Residue replacements in a minibinder against a core-binding domain protein

The target was a core-binding (CB) domain-containing protein from Rhodospirillales.

Target sequence: MLKNFENWLLEQNYSASTSADYSGRIERLCRNEQFTLSHLVENITSILPQYETTGEKSSYGKRSHTSVRQALRHFKMFLASEKLA

Starting binder sequence: SFLDSLNPREKKILSGIVSDFEEQSTEFLSFLFSGEPEEGDEEEFRGFPRRFSDIPTSLAEFLRKVAAR

Backbone model:
């Protein structure tokens, strides 16, 4: 799943370094928040808003919170593209 | 204009490169000016130079290909 996300970012013409960074942030989020990747996939529409500016977890990642939000936004877009494929 | 000369595939490629740059710039500024210092900040900081160096390389490669057609 995360390899496919990283490859999807490359297909969107993001650099290898950016693609790996965003993929790594999803992996770390699952580990730190103690939920599985499958749980994130099934609940992306309820989980992502929690990390947005107005969400209850908006401070997650502290100084990197904007990077976390971007990684989640891209992951949601990736999942949407997989459904339509 | 130069943008009008690009076909849809070339526009998509350029758009991705631009989005990459805009996102990394925003994330870097947010990192610099947000929150309290914490463990792991040095590792986060070290990631930005690599990402910033890759983007101009991608742009140069794209422009070289467009100029060659």
């Amino acid at each position: 799943m995360l390899k496919n996300f990283e490859n999807w970012l490359l297909e969107q013409n993001y650099s290898a370094s950016t693609s790996a960074d965003y993929s790594g942030r999803i992996e770390r989020l699952c580990r730190n928040e103690q939920f599985t990747l499958s749980h994130l996939v099934e609940n992306i529409t309820s989980i992502l808003p929690q990390y947005e500016t107005t969400g209850e977890k908006s401070s997650y990642g502290k100084r990197s919170h904007t990077s976390v939000r971007q990684a989640l936004r891209h992951f949601k877009m990736f999942l949407a593209s997989e459904k339509l494929a | 204009s130069f943008l009008d000369s690009l076909n849809p595939r070339e526009k998509k490629i350029l758009s991705g490169i631009v989005s990459d740059f805009e996102e990394q710039s925003t994330e870097f500024l947010s990192f610099l000016f947000s929150g309290e210092p914490e463990e792991g900040d040095e590792e986060e900081f070290r990631g930005f130079p690599r990402r910033f160096s890759d983007i101009p390389t991608s742009l140069a490669e794209f422009l070289r290909k467009v100029a060659a057609r």

All structures and outcomes here were computed, and no affinity was measured.

The first mutant was K11R/E27Q, both in the binder's first helix. K11 had no steady target contact, while E27 hydrogen-bonded to target Y22 and S67, packed against T66 and S67, and lay near the like-charged D21. In this variant, the predicted interaction with the target was strengthened. Q27 kept those bonds and packing without the charge, R11 made no steady contact, and binder Q24 lost its bond to target Y22. Relief of repulsion may have helped, but the pairing left the credit uncertain. Both replacements were carried forward.

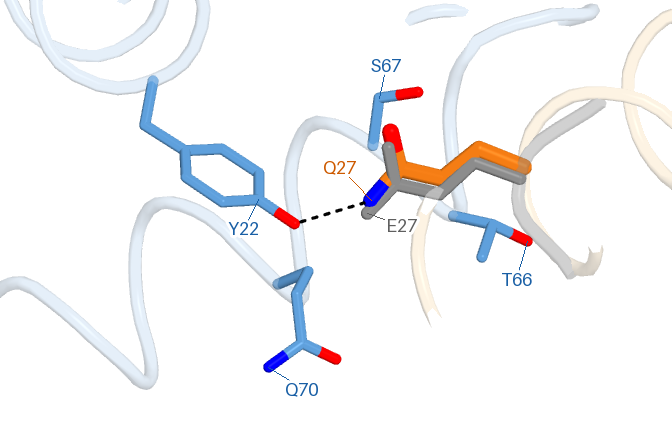
E27Q with target Y22, T66, S67 and Q70, showing the old side chain in gray, the new in orange and target residues in blue. Here and below, any dashes link polar atoms that lie close in one sampled model; only those that persist from model to model count as bonds in the text.

P49S replaced a second-helix proline that had no steady target contact. The short version: likely better binding than the best design so far. S49 also lacked steady contacts, but binder Q24 regained its bond to target Y22, and binder E23 and S30 gained packing against target H74 and T66, respectively. Removing proline may have let the helix settle differently. P49S was retained.

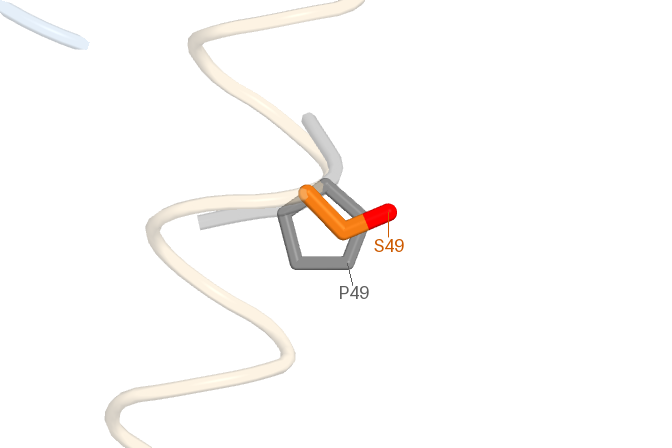
P49S, with no target residue close enough to draw.

D20P/E23Y changed two first-helix residues. D20 had hydrogen-bonded to target S15 and T18, and E23 to Y14, Y22 and H74. The predicted interface was far worse than that of the best design so far, and no reliable binding pose emerged. Proline could have distorted the helix, and tyrosine could have crowded a polar site, but their effects were not separated.

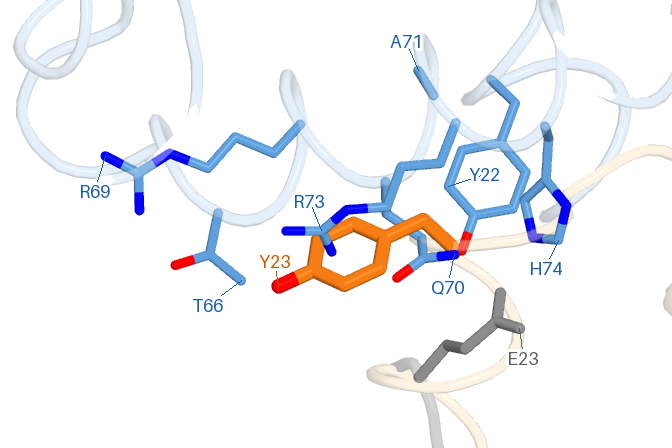
E23Y overlaid on the earlier design's pose, with target residues including Y22, Q70 and H74.

E38Q neutralized a loop residue that packed against target K62 and R63 and formed a salt bridge with K62. The modelled interaction was preserved. Q38 kept only the K62 packing, suggesting that the salt bridge contributed little.

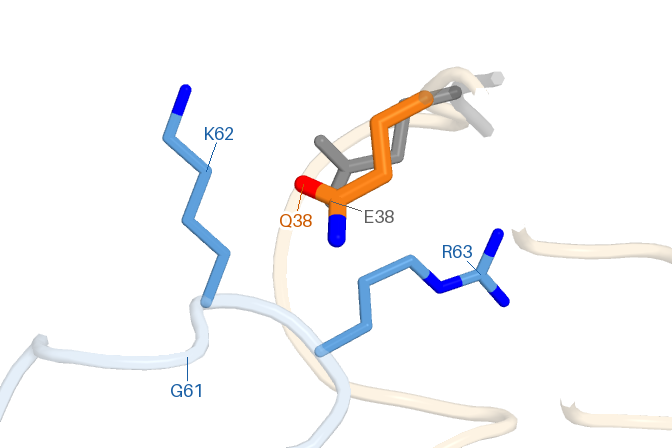
E38Q with target G61, K62 and R63.

E36L replaced a loop glutamate that only grazed target R63. In short, binding was predicted not to change. L36 remained equally peripheral, apparently finding no surface to bury itself against.

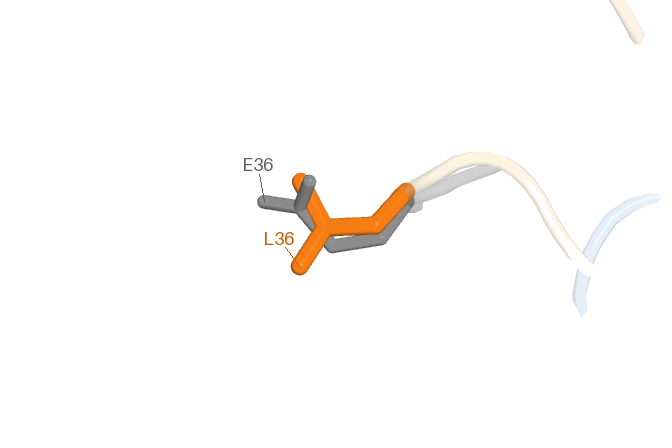
E36L, with no target residue within drawing range.

K12N/E36D combined a first-helix site, where K12 hydrogen-bonded to the backbone of target E11, with the loop site at the edge of target R63. The computed interface was about equal to that of the best design so far. N12 bonded through its backbone to target N13, perhaps compensating for the lost bond, and D36 stayed marginal.

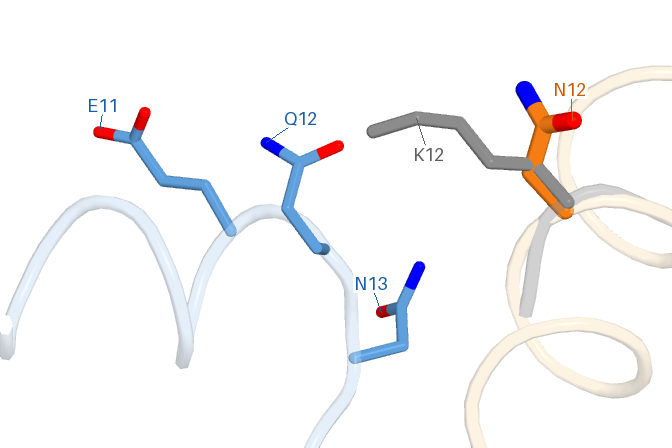
K12N with target E11, Q12 and N13.

Q24E placed a charge on the first-helix residue that hydrogen-bonded to target Y22. The predicted interaction was greatly weakened, and the binder could not be placed with confidence. Because the two side chains are similar in size, the likely cause was loss of the amide donor or added negative charge near binder D20 and E23 and target D21.

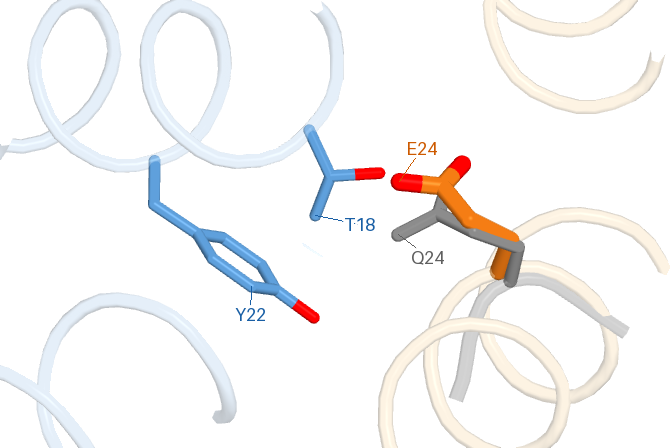
Q24E overlaid on the earlier design's pose, with target T18 and Y22.

S19L enlarged a first-helix residue that just brushed target Y14. The short version: likely no change in binding. Leucine made no better contact with that ring, so its extra hydrophobic surface apparently went unused. Binder E23 lost its packing against target H74.

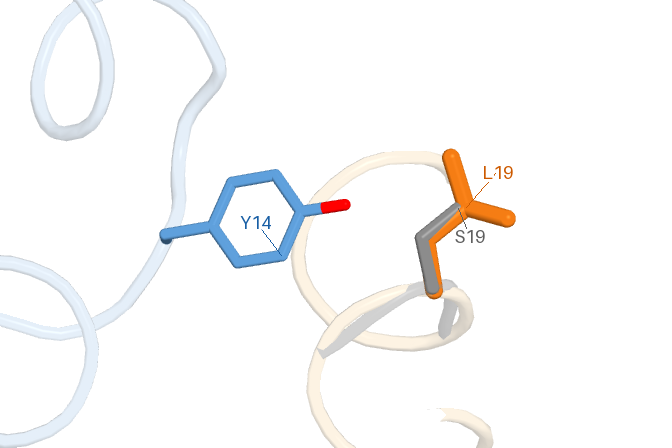
S19L with target Y14.

E38D/E44W altered the loop partner of target K62 and the second-helix E44, which formed a salt bridge with target R25 and a hydrogen bond with S64. The modelled interface was far worse than that of the best design so far. D38 kept its salt bridge, while W44 packed against target S64 and bonded to S67 but lost the R25 pairing. Despite some new contacts elsewhere, the backbone bonds from binder L32 and S34 to target R63 disappeared, as did binder K12's bond. The bulky tryptophan may have displaced the loop, although it was not tested alone.

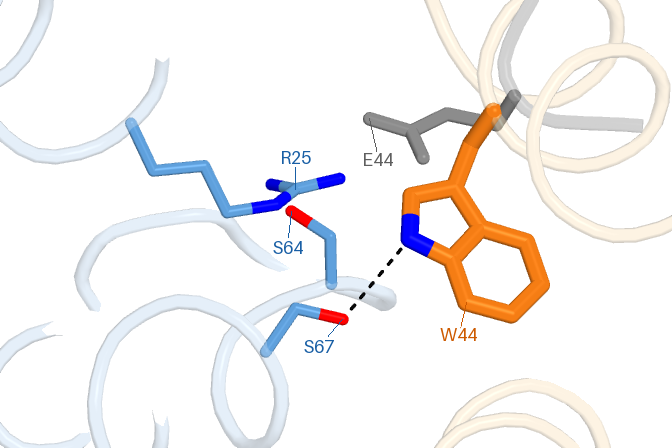
E44W with target R25, S64 and S67.

R50K changed a second-helix arginine that made only slight contact with target S17. In this variant, the predicted interaction was maintained. K50 packed against S17, and binder E23 lost its packing against target H74. Either long, basic side chain seemed adequate at this edge.

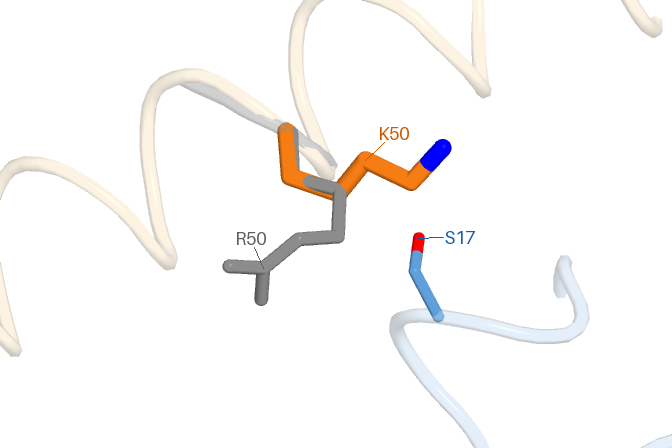
R50K with target S17.

E36D alone shortened the loop residue at the fringe of target R63. In brief, no change in binding was expected. D36 remained marginal, and a new bond from binder E38 to the backbone of target R63 brought no evident benefit.

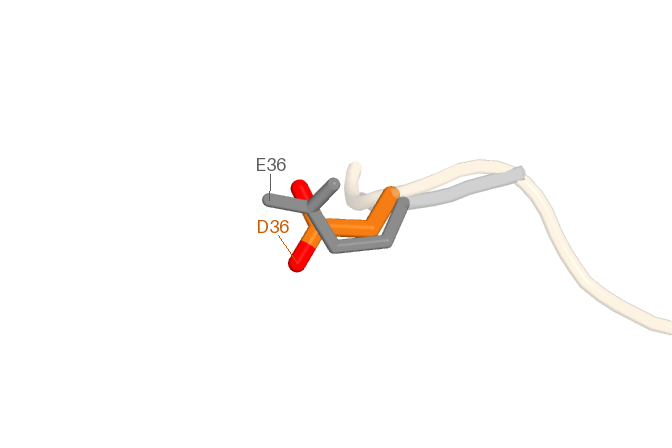
E36D, with no target residue near enough to show.

E36S removed the charge at the same lightly contacting loop position. The predicted interface matched that of the best design so far. S36 also only skimmed target R63. Acidic, hydrophobic and small polar residues had thus all fared alike, consistent with a largely exposed position.

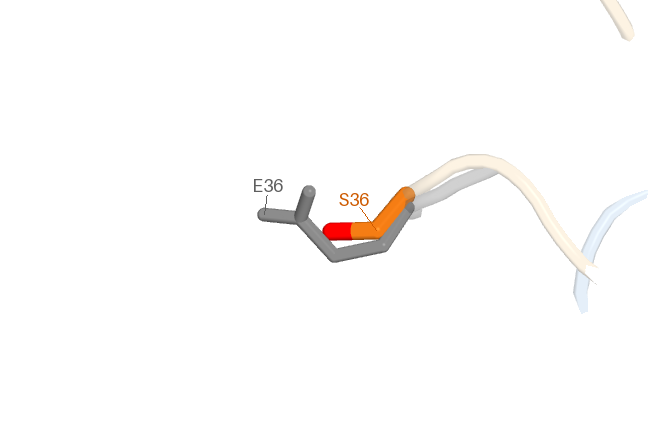
E36S, with no target residue in drawing range.

D54S replaced a second-helix aspartate that hydrogen-bonded to target S17. The computed interaction was weakened. S54 still bonded to S17, so the contacts alone did not explain the loss. A charged carboxylate may have been the better acceptor near the start of this target helix.

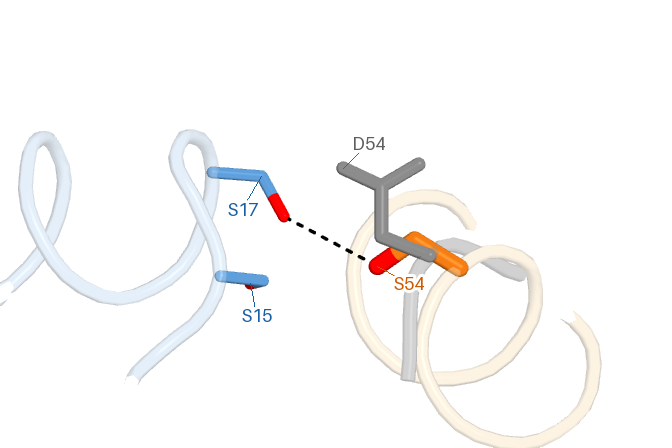
D54S with target S15 and S17.

S19D/Q24D added two acids to the first helix, where S19 had grazed target Y14 and Q24 had bonded to target Y22. The short version: likely much worse binding. No dependable pose was obtained. The resemblance to Q24E suggested that position 24 did not tolerate an acid, though S19D could have contributed.

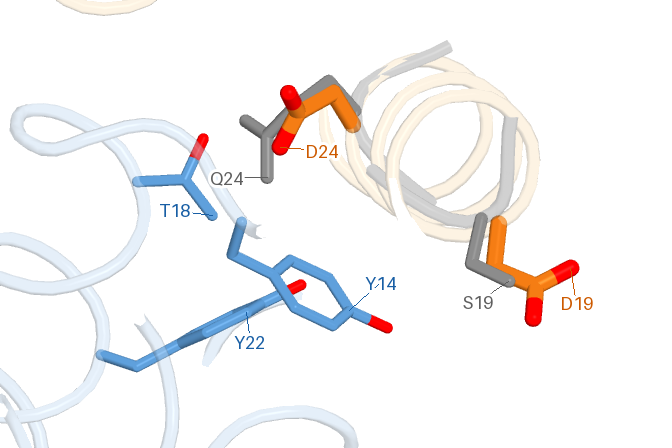
Q24D and S19D overlaid on the earlier design's pose, with target Y14, T18 and Y22.

Q27E restored the original glutamate where Q27 bonded to target Y22 and S67 and packed against T66 and S67. The predicted interface was about as good as that of the best design so far. E27 kept these contacts and added packing against target Y22 and Q70, possibly offsetting renewed repulsion from D21. The first mutant's gain therefore could not simply be assigned to neutralizing position 27.

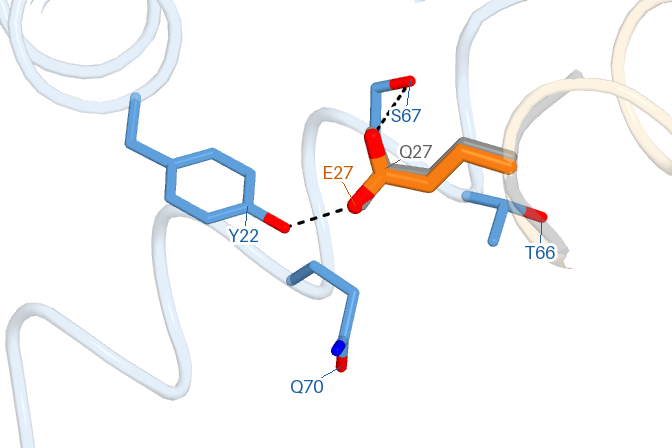
Q27E with target Y22, T66, S67 and Q70.

R51N/D54T changed two second-helix residues. R51 had packed against target S17, T18 and D21 and formed a salt bridge with D21, near the like-charged R25, while D54 had bonded to S17. The modelled interaction was sharply weakened. N51 hydrogen-bonded to target S17, D21 and the T18 backbone, and T54 packed against S15 without bonding to S17. Binder Q24 lost its bond to target Y22, and E23 its packing against H74. The new neutral contacts probably could not make up for the two charged ones.

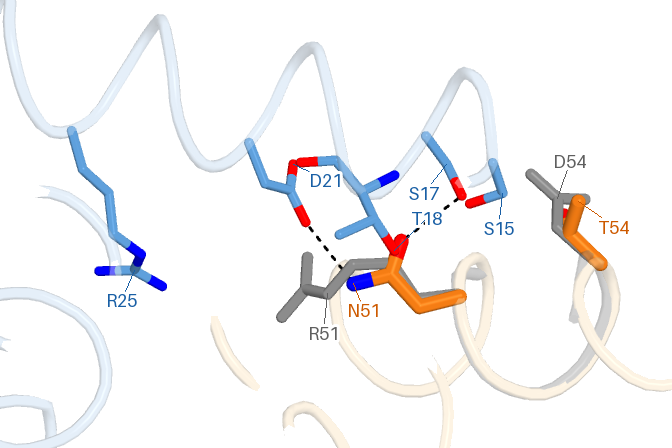
R51N and D54T with target S15, S17, T18, D21 and R25.

T26Q/R51K changed a first-helix residue that brushed target T66 and the arginine paired with target D21. In short, binding was predicted to stay the same. Q26 had no steady contact, K51 kept the salt bridge, and binder D54 gained a bond to the backbone of target S17. Positive charge at position 51 seemed to matter more than arginine itself.

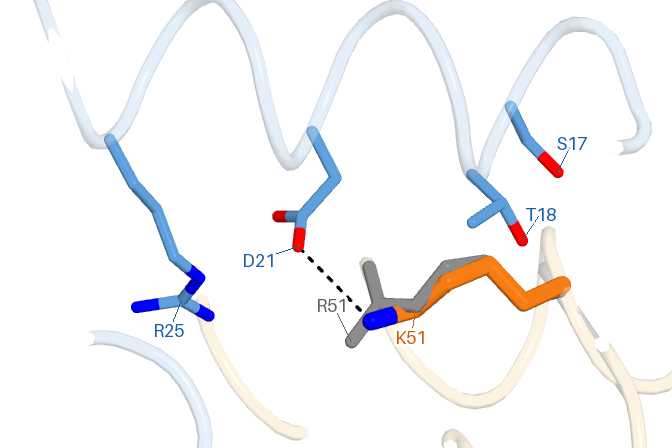
R51K with target S17, T18, D21 and R25.

D20N/E44D neutralized the residue bonded to target S15 and T18 and shortened the one that reached target R25 and S64. The computed interface was worse than that of the best design so far. N20 kept all of the aspartate's contacts, whereas D44 kept the S64 bond but lost the salt bridge. Binder S19 gained packing against target Y14, and E23 lost it against H74. Insufficient reach at position 44 was a plausible cause, but weaker bonds from a neutral N20 could not be excluded.

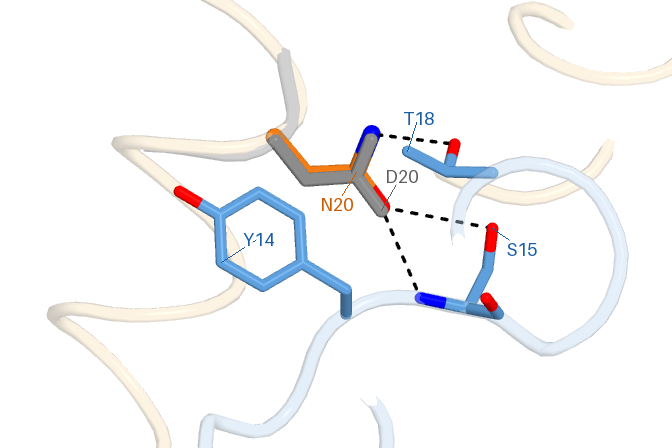
D20N with target Y14, S15 and T18.

The best design overall was the second mutant, which carried K11R/E27Q/P49S and was predicted to bind far better than the starting design.

Final binder sequence: SFLDSLNPRERKILSGIVSDFEEQSTQFLSFLFSGEPEEGDEEEFRGFSRRFSDIPTSLAEFLRKVAAR

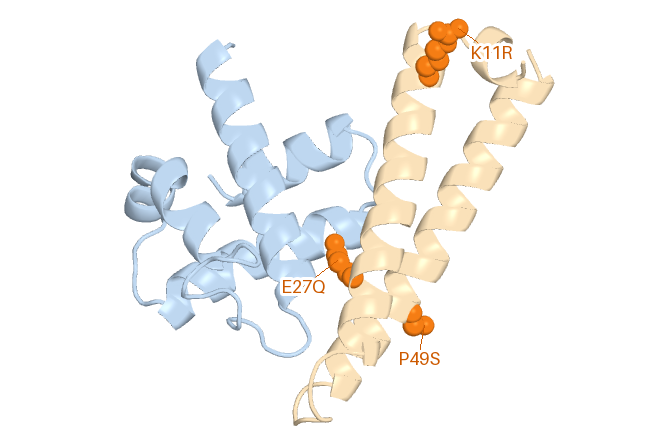
The final complex, with the target in pale blue, the binder in pale orange and side chains that differ from the start as orange spheres.

The predictions favored a largely polar interface. On the binder's first helix, this meant D20 against target S15 and T18, E23 against Y14, Y22 and H74, a neutral amide at 24 for Y22, and glutamine or glutamate at 27 for Y22 and S67. Target R63 was held by the backbone of binder F31, L32 and S34 and by a salt bridge from D41, none of which was varied. On the second helix, the predictions favored a long acid at 44 for target R25, arginine or lysine at 51 for D21, aspartate at 54 for S17, and serine over proline at 49. The evidence for 20, 23, 44 and 51 came only from paired replacements.

Binder positions 12, 26, 36, 38 and 50 tolerated the replacements tried, with little predicted effect, and 19 accepted leucine. The clearest changes to avoid were an acid at 24 and serine at 54. Paired mutants also argued against proline at 20 with tyrosine at 23, a bulky or shortened side chain at 44, and loss of the positive charge at 51.